Antibody substitutions against ribosomal protein bL17

The antibody Fv described here covered a patch of strands on large ribosomal subunit protein bL17, where hydrophobic side chains lay among basic ones, and reached toward an acidic helix near the C-terminus. All structures and binding effects were predicted by computer, and none was measured.

Target sequence: MRHGHGLRKLNRTSSHRLAMLQNMMNSLIEHEVIKTTVPKAKELRRVIEPMITLAKKPTVANKRLAFDRLRDRDSVVKLFGELGPRFAARPGGYTRILKMGFRVGDNAPMALVELVDRPEIKEEAAEQGAAE

Starting antibody: VH: EVQLVQSGAEVKKPGASVKVSCKASGYTLTSFLMHWVRQAPGQGLEWIGYILAKINLITYARKFQGRVTMTADTSTSTVYMELSSLRSEDTAVYYCARQEGLSGKYFLYWGQGTLVTVSS VL: DVQVTQSPSSLSASVGDRVTITCRSSQSVIDDDGINLFSWYLHKPGKAPQLLIYEASNRASGVPDRFSGSGSGTDFTLTISSLQPEDFATYYCQQNYLMRATFGQGTKVEIK

Predicted structure:
């Protein structure tokens, strides 16, 4: 009852921030690049890099932990199937923050966040074979 | 074996528009920034802007704002740059270039260039 | 926008000469990770520009050892230690700070 009012507001604020970070992680996994503010980009890097490190060990327990964090099956599939192997030899630094100047209106500092070592060609199956 | 192949030379009259294509092969077009750079005769290289098709991120150099439009066709792996209201000083070789380095932001792969001539 | 001033605008040199080209940016082009967002290109008529140096001092793959880059922040130098016949070209420096590229005016290296 009463014990949740201030804490509920703080919890909702924390939950909104966690949901925002979750959505950004899923977007970054899917697209490998997103545009956001510099502060949000730094927060995203802090949470996504441990997720990529986790994906280097594709155990059932780690996949369950990743799903608990991401709550998106396609993200978990890509994280463990593609990103984990891609970064296997890299000890960290899987992301890059590229500053882009300031947004009109509120003058927010903007950035592009991208995953490093993006593949030149993604599997040759569909695009080359489809021409036949 | 990244390749960027551009459309052929064009001759235009002042006030017309030109649309130059850049077909990418050997990589996933939508995953990299594609820049456009030009060189007018006797002049240096001049940056025009870039497109990142994956998230529809487009930026133009201030000089070209309002006259340039960049688009992508992911089904043909092709980026387009359209320059309108052409003037004689727009006569140049136009290059597409892929941004490579995540930290360095440099251009390793370039198209062969497209000569656009604006003359009456 | 960051302005980049390149000098000299042209020079005459012989095969074997040491050549030095400089660029200065109107502000620092170091990113938050301490990386200089600065590159050097070679350009010959009828060909696309060719990357020589990225991140101020790293040679691109296939670029001969005679090319070296140095400098940081606002002041950058390209050095060709022993000029070869294929090195007669126009050279451009480039900054890409805040994802808005600017090229120097170019340096034409001509045979003496």
């Amino acid at each position: 009852m009463r014990h949740g009012h201030g804490l509920r507001k703080l919890n909702r604020t924390s939950s909104h921030r966690l949901a925002m970070l979750q959505n950004m992680m899923n977007s970054l996994i899917e697209h490998e690049v997103i545009k956001t503010t510099v502060p949000k980009a730094k927060e995203l890097r802090r949470v996504i890099e441990p997720m990529i490190t986790l994906a280097k060990k594709p155990t059932v327990a780690n996949k369950r932990l990743a799903f608990d964090r991401l709550r998106d099956r396609d993200s978990v599939v890509k994280l463990f199937g593609e990103l984990g192997p891609r970064f296997a030899a890299r000890p960290g630094g899987y992301t890059r923050i590229l500053k882009m100047g300031f947004r009109v209106g509120d003058n927010a500092p903007m950035a592009l966040v991208e995953l490093v070592d993006r593949p030149e060609i993604k599997e040759e199956a569909a695009e080359q074979g489809a021409a036949e | 074996e990244v390749q960027l192949v551009q459309s052929g030379a064009e001759v235009k009259k002042p006030g017309a528009s030109v649309k130059v294509s850049c077909k990418a092969s050997g990589y996933t077009l939508t995953s990299f920034l594609m820049h456009w750079v030009r060189q007018a005769p006797g002049q240096g290289l001049e940056w025009i802007g870039y497109i990142l098709a994956k998230i529809n991120l487009i930026t133009y150099a201030r000089k070209f704002q309002g006259r340039v439009t960049m688009t992508a066709d992911t089904s043909t792996s092709t980026v387009y740059m359209e320059l309108s209201s052409l003037r004689s000083e727009d006569t140049a070789v136009y290059y597409c270039a892929r941004q490579e380095g995540l930290s360095g932001k440099y251009f390793l792969y370039w198209g062969q260039g497209t000569l656009v001539t604006v003359s009456s | 926008d960051v302005q980049v001033t390149q000098s000299p605008s042209s020079l005459s040199a012989s095969v074997g000469d040491r050549v030095t080209i400089t660029c200065r940016s109107s502000q620092s082009v170091i990113d938050d990770d301490g990386i200089n967002l600065f590159s050097w290109y070679l350009h010959k008529p009828g060909k696309a520009p060719q990357l020589l140096i990225y991140e101020a001092s790293n040679r691109a793959s296939g670029v001969p050892d005679r090319f070296s880059g140095s400098g940081s922040g606002t002041d950058f130098t390209l050095t060709i230690s022993s000029l070869q016949p294929e090195d007669f070209a126009t050279y451009y420096c480039q900054q890409n700070y805040l994802m808005r590229a600017t090229f120097g005016q170019g340096t034409k290296v001509e045979i003496k």

H: and L: mark the antibody's heavy and light chains, each numbered sequentially, and residues without a prefix belong to the target. Each candidate was compared with the baseline, the best design up to that point.

The first candidate made the substitution H:K105Q in CDR-H3, where lysine rested against target L98. Predicted binding was weaker, so the baseline stood. The glutamine could not be placed reliably, leaving the reason uncertain, though lysine's long hydrocarbon stem may have suited the leucine better.

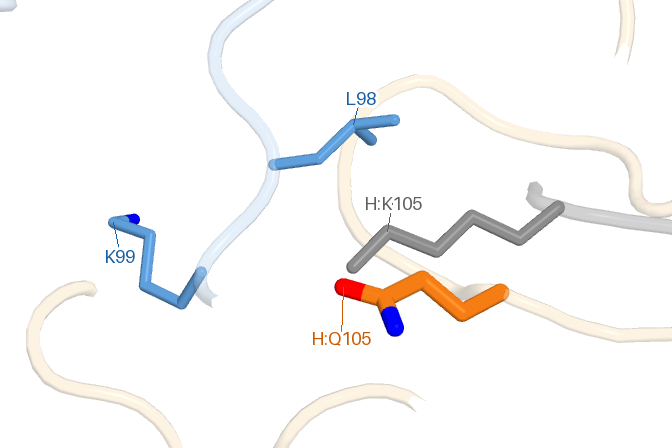
H:K105Q is shown near target L98 and K99, with the old side chain gray, the new one orange and target residues blue. In every panel, a dashed line is a polar contact in that particular model; the description keeps to bonds found in a majority of the models.

H:E100K replaced a CDR-H3 glutamate that lay close to target E120. Predicted affinity rose sharply, and this became the baseline. The lysine found no steady partner, so relief of repulsion from the acidic helix was the likely benefit. Nearby, H:L102 gained contact with V33 and H:S103 a hydrogen bond to R96, while H:K105 left target L98.

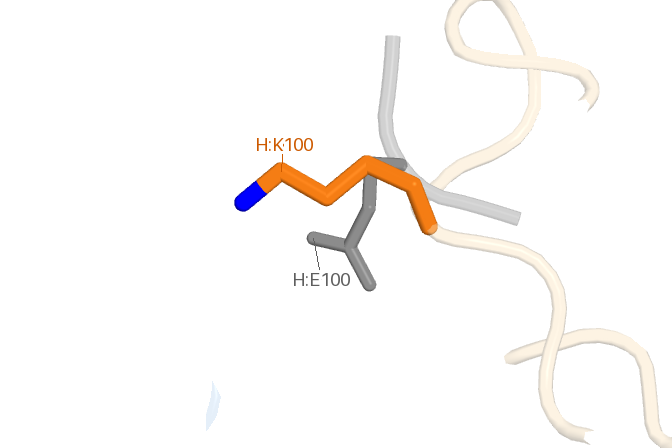
H:E100K is shown with no target residue close enough to draw.

In CDR-L3, L:L98I altered a leucine lying against the strand residues K99, M100 and G101. It was predicted to impair binding and was dropped. Isoleucine kept M100 and G101, but both it and L:D32 lost their packing against K99. Branching closer to the backbone probably fitted this strand less well.

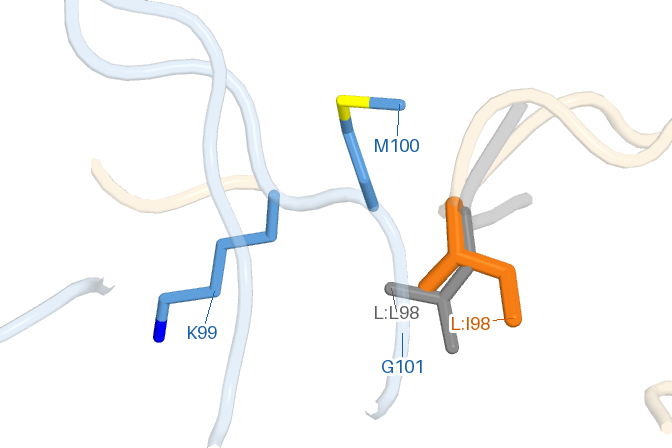
L:L98I is shown with target K99, M100 and G101.

H:S103D changed the CDR-H3 serine that touched R96 and hydrogen-bonded to it. Predicted affinity fell, and serine stayed. Aspartate still touched R96 and formed a salt bridge with it, so the contacts alone did not explain the loss. Stripping water from a charged group can cost more than its new pairing returns.

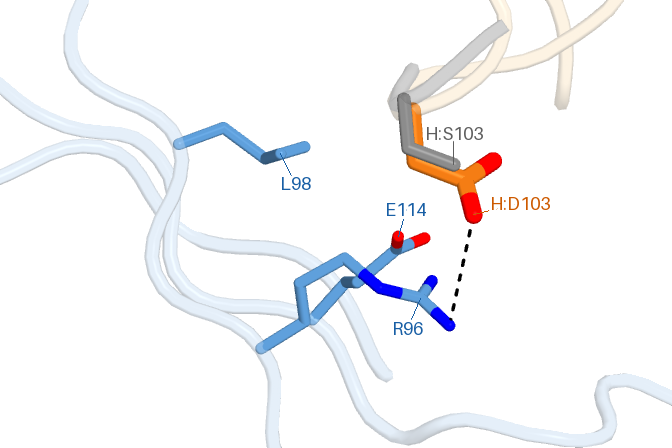
H:S103D is shown with target R96, L98 and E114, the old binder overlaid on the new pose.

H:K100L exchanged a lysine with no steady target contact for a hydrophobic residue. The candidate had weaker predicted binding and was set aside. Leucine only grazed E124 and A125, perhaps too little to make up for losing a positive charge near the acidic helix.

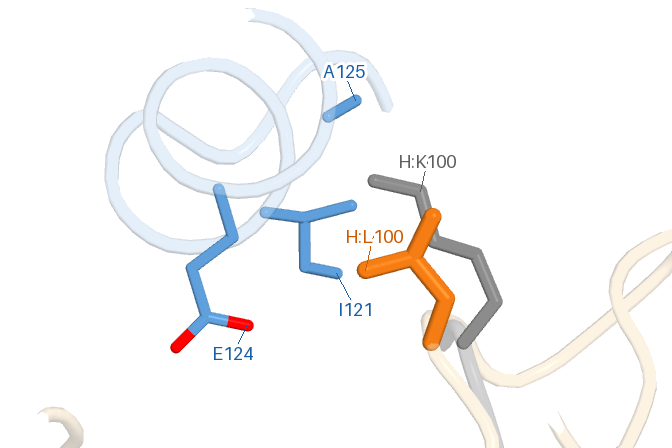
H:K100L is shown with target I121, E124 and A125, the old binder overlaid on the new pose.

In CDR-L1, L:D33Y replaced an aspartate that had no lasting partner on the target. This was predicted to improve binding and was carried forward. Tyrosine lay against R96 and hydrogen-bonded to the backbone of I97, suggesting that its ring and hydroxyl turned an idle position into an anchor. Elsewhere, H:T28 gained a backbone hydrogen bond to E120, and H:S103 lost its bond to R96.

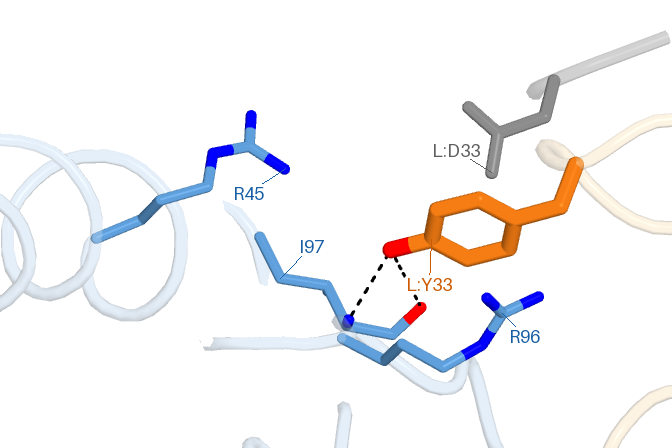
L:D33Y is shown with target R45, R96 and I97.

H:L102N put a polar amide where a CDR-H3 leucine sat against V33 and E114. Predicted affinity fell, so leucine was retained. Asparagine instead touched V116 and hydrogen-bonded to the D117 backbone. The pose shifted, breaking the hydrogen bonds from H:T28 to E120 and from H:K54 to the backbone of target H31, and separating H:F32 from I121. Leucine's nonpolar contact probably helped seat the whole heavy chain.

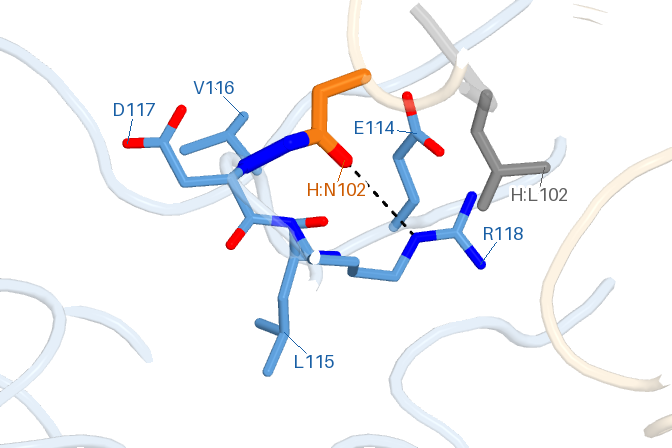
H:L102N is shown with target E114 through R118, the old binder overlaid on the new pose.

H:L57F enlarged a CDR-H2 leucine nestled against K35, M100 and L112. Predicted binding was much weaker, and the baseline was unchanged. Phenylalanine touched the same residues, but H:L52 lost V33 and H:T28 lost its bond to E120. The ring may have been too bulky for this site, displacing contacts elsewhere while keeping its own.

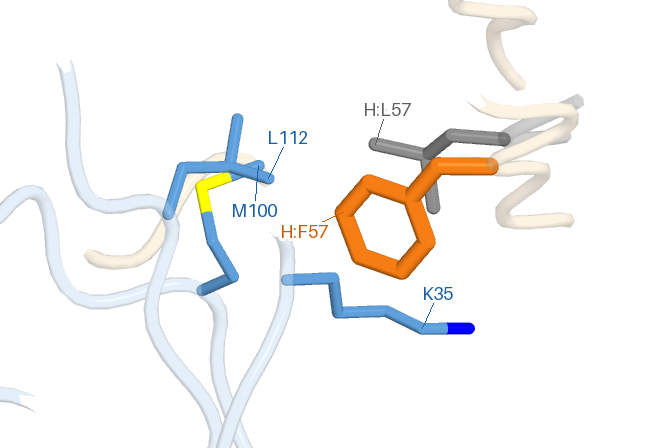
H:L57F is shown with target K35, M100 and L112.

L:Y33V placed a small branched side chain where tyrosine engaged R96 and the I97 backbone. Predicted affinity fell steeply, and tyrosine stayed. Valine made no steady contact, and the antibody shifted. H:R98 gained a salt bridge to E120, H:L102 reached target L98, and the H:T28 bond to E120 became one between backbones, while H:F32 lost I121 and H:K54 its bond to target H31. Like aspartate, valine apparently lacked the reach that this position needed.

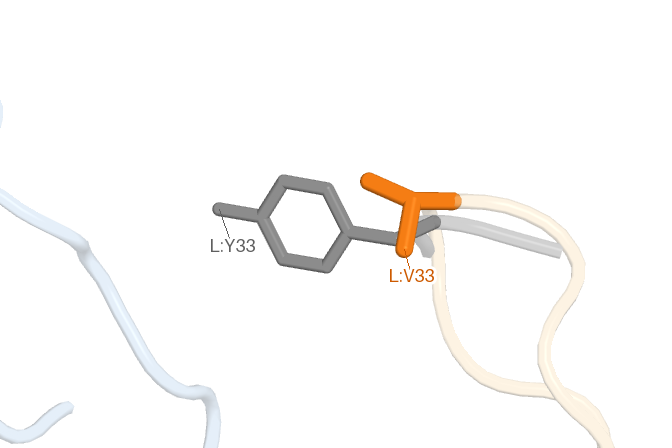
L:Y33V is shown with the old binder overlaid on the new pose and no target residue close enough to draw.

L:D32E lengthened a CDR-L1 aspartate that touched K99 and formed a salt bridge with it. Predicted binding was about the same, so the baseline kept aspartate. Glutamate still touched K99 but traded the salt bridge for a hydrogen bond to its backbone, and L:S61 gained a hydrogen bond to E132. These changes may have roughly cancelled.

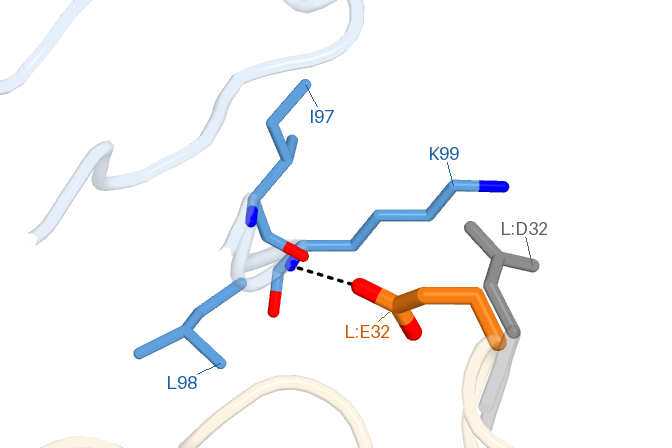
L:D32E is shown with target I97, L98 and K99.

In CDR-H3, H:Y109R replaced a tyrosine hydrogen-bonded to E124 on the helix. The substitution was predicted to impair binding and was not kept. Arginine merely brushed E127, and although H:L102 gained R118, H:T28 lost its bond to E120. A complementary charge seemingly could not replace a well-placed hydrogen bond.

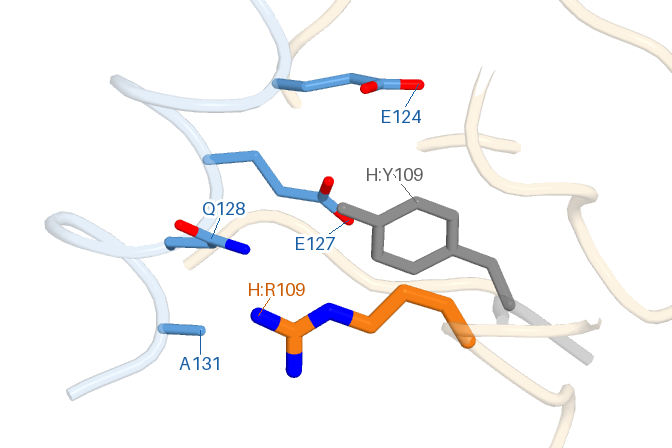
H:Y109R is shown with target E124, E127, Q128 and A131.

L:M99F introduced a ring where a CDR-L3 methionine contacted M100 and L112. Predicted binding was stronger, making this the new baseline. Phenylalanine kept both partners and added target L98, probably covering the hydrophobic patch more fully. H:S103 also met target L98 and regained its hydrogen bond to R96.

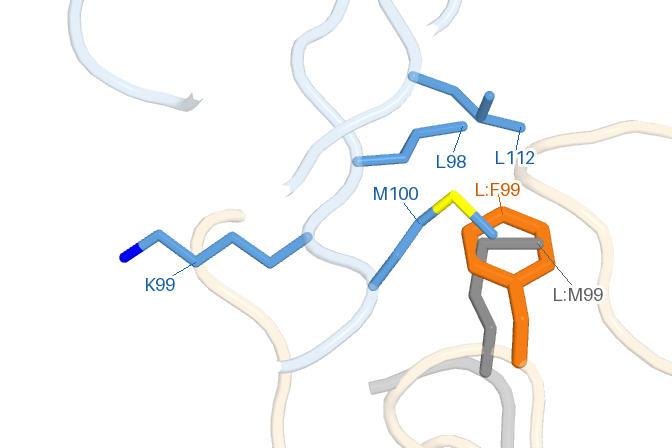
L:M99F is shown with target L98, K99, M100 and L112.

In CDR-H1, H:F32W enlarged a ring that rested on E120 and I121. Predicted affinity fell, and phenylalanine remained. Tryptophan kept E120 but touched R118 in place of I121. H:R98 switched its salt bridge from E124 to E120, which also paired with H:K100, while H:T28 and H:K54 lost their hydrogen bonds to the target. The larger ring likely disturbed the fit against the helix by more than the new pairings repaid.

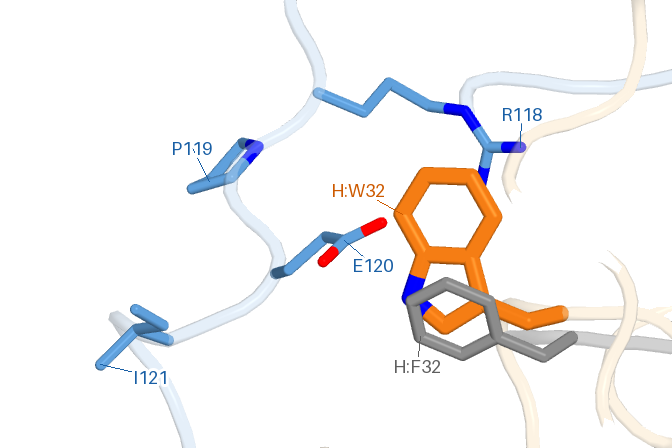
H:F32W is shown with target R118, P119, E120 and I121.

H:R98Y replaced the CDR-H3 arginine that formed a salt bridge with E124. Weaker predicted binding left the baseline in place. Tyrosine found no steady partner and the pose moved, parting H:F32 from I121 and H:S103 from target L98, and breaking the H:T28 bond to E120. The salt bridge may have helped align the antibody with the helix.

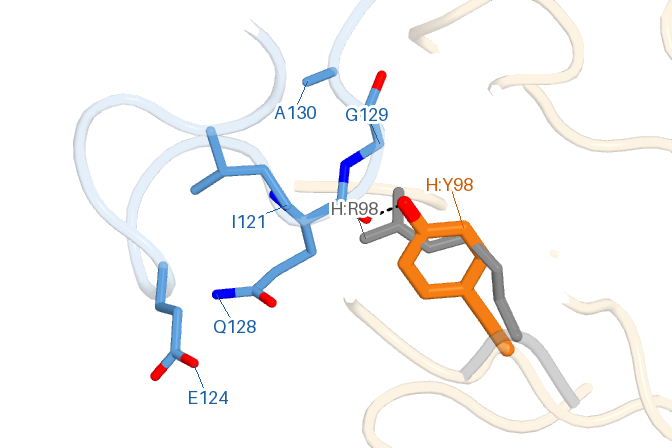
H:R98Y is shown with target I121, E124 and Q128, the old binder overlaid on the new pose.

H:K100F changed a lysine that by then lightly brushed I121, E124 and A125. Predicted affinity was essentially unchanged, and lysine was kept. Phenylalanine settled against those residues, and H:L108 and L:S61 reached Q128, but the hydrogen bonds from H:T28 to E120 and from H:Y109 to E124 were lost. Fuller packing than leucine had achieved here may have offset these losses and the missing charge.

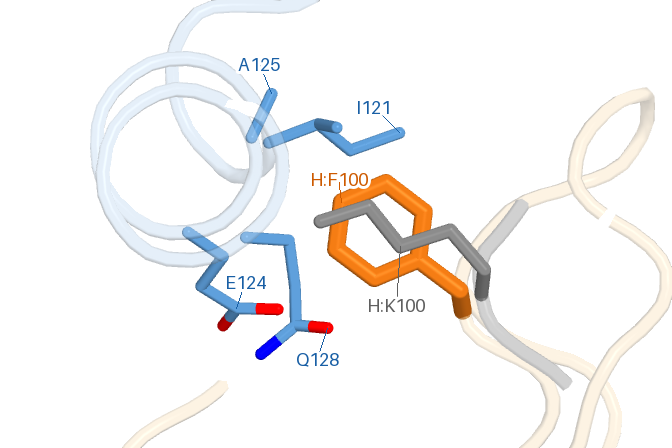
H:K100F is shown with target I121, E124, A125 and Q128.

The best design overall carried H:E100K, L:D33Y and L:M99F. Its predicted binding was much stronger than that of the starting antibody, and its interface was modelled with confidence.

Final antibody: VH: EVQLVQSGAEVKKPGASVKVSCKASGYTLTSFLMHWVRQAPGQGLEWIGYILAKINLITYARKFQGRVTMTADTSTSTVYMELSSLRSEDTAVYYCARQKGLSGKYFLYWGQGTLVTVSS VL: DVQVTQSPSSLSASVGDRVTITCRSSQSVIDDYGINLFSWYLHKPGKAPQLLIYEASNRASGVPDRFSGSGSGTDFTLTISSLQPEDFATYYCQQNYLFRATFGQGTKVEIK

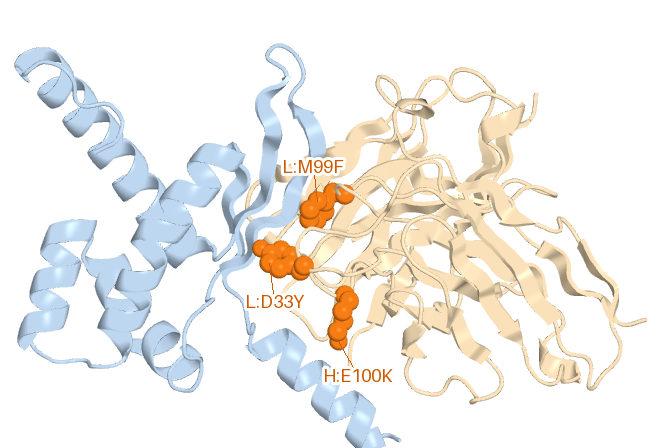
The whole final complex is shown with the target pale blue, the antibody pale orange and the side chains that differ from the start as orange spheres.

On the target's strands, the predictions favored closely fitted hydrophobic side chains: phenylalanine at L:99 over L98, M100 and L112, and leucines at H:57 against K35, M100 and L112, at H:102 against V33, and at L:98 against K99 and M100. Around these, they favored tyrosine at L:33 to reach R96 and the I97 backbone, serine at H:103 beside R96, and either acidic residue at L:32 beside K99.

Along the acidic helix, they favored phenylalanine at H:32 on E120 and I121, with arginine at H:98 and tyrosine at H:109 both engaging E124. Lysine and phenylalanine served about equally at H:100. The largest predicted penalties, and so the main choices to avoid, were a negative charge at H:100, a bulky ring at H:57 and a short side chain such as valine at L:33.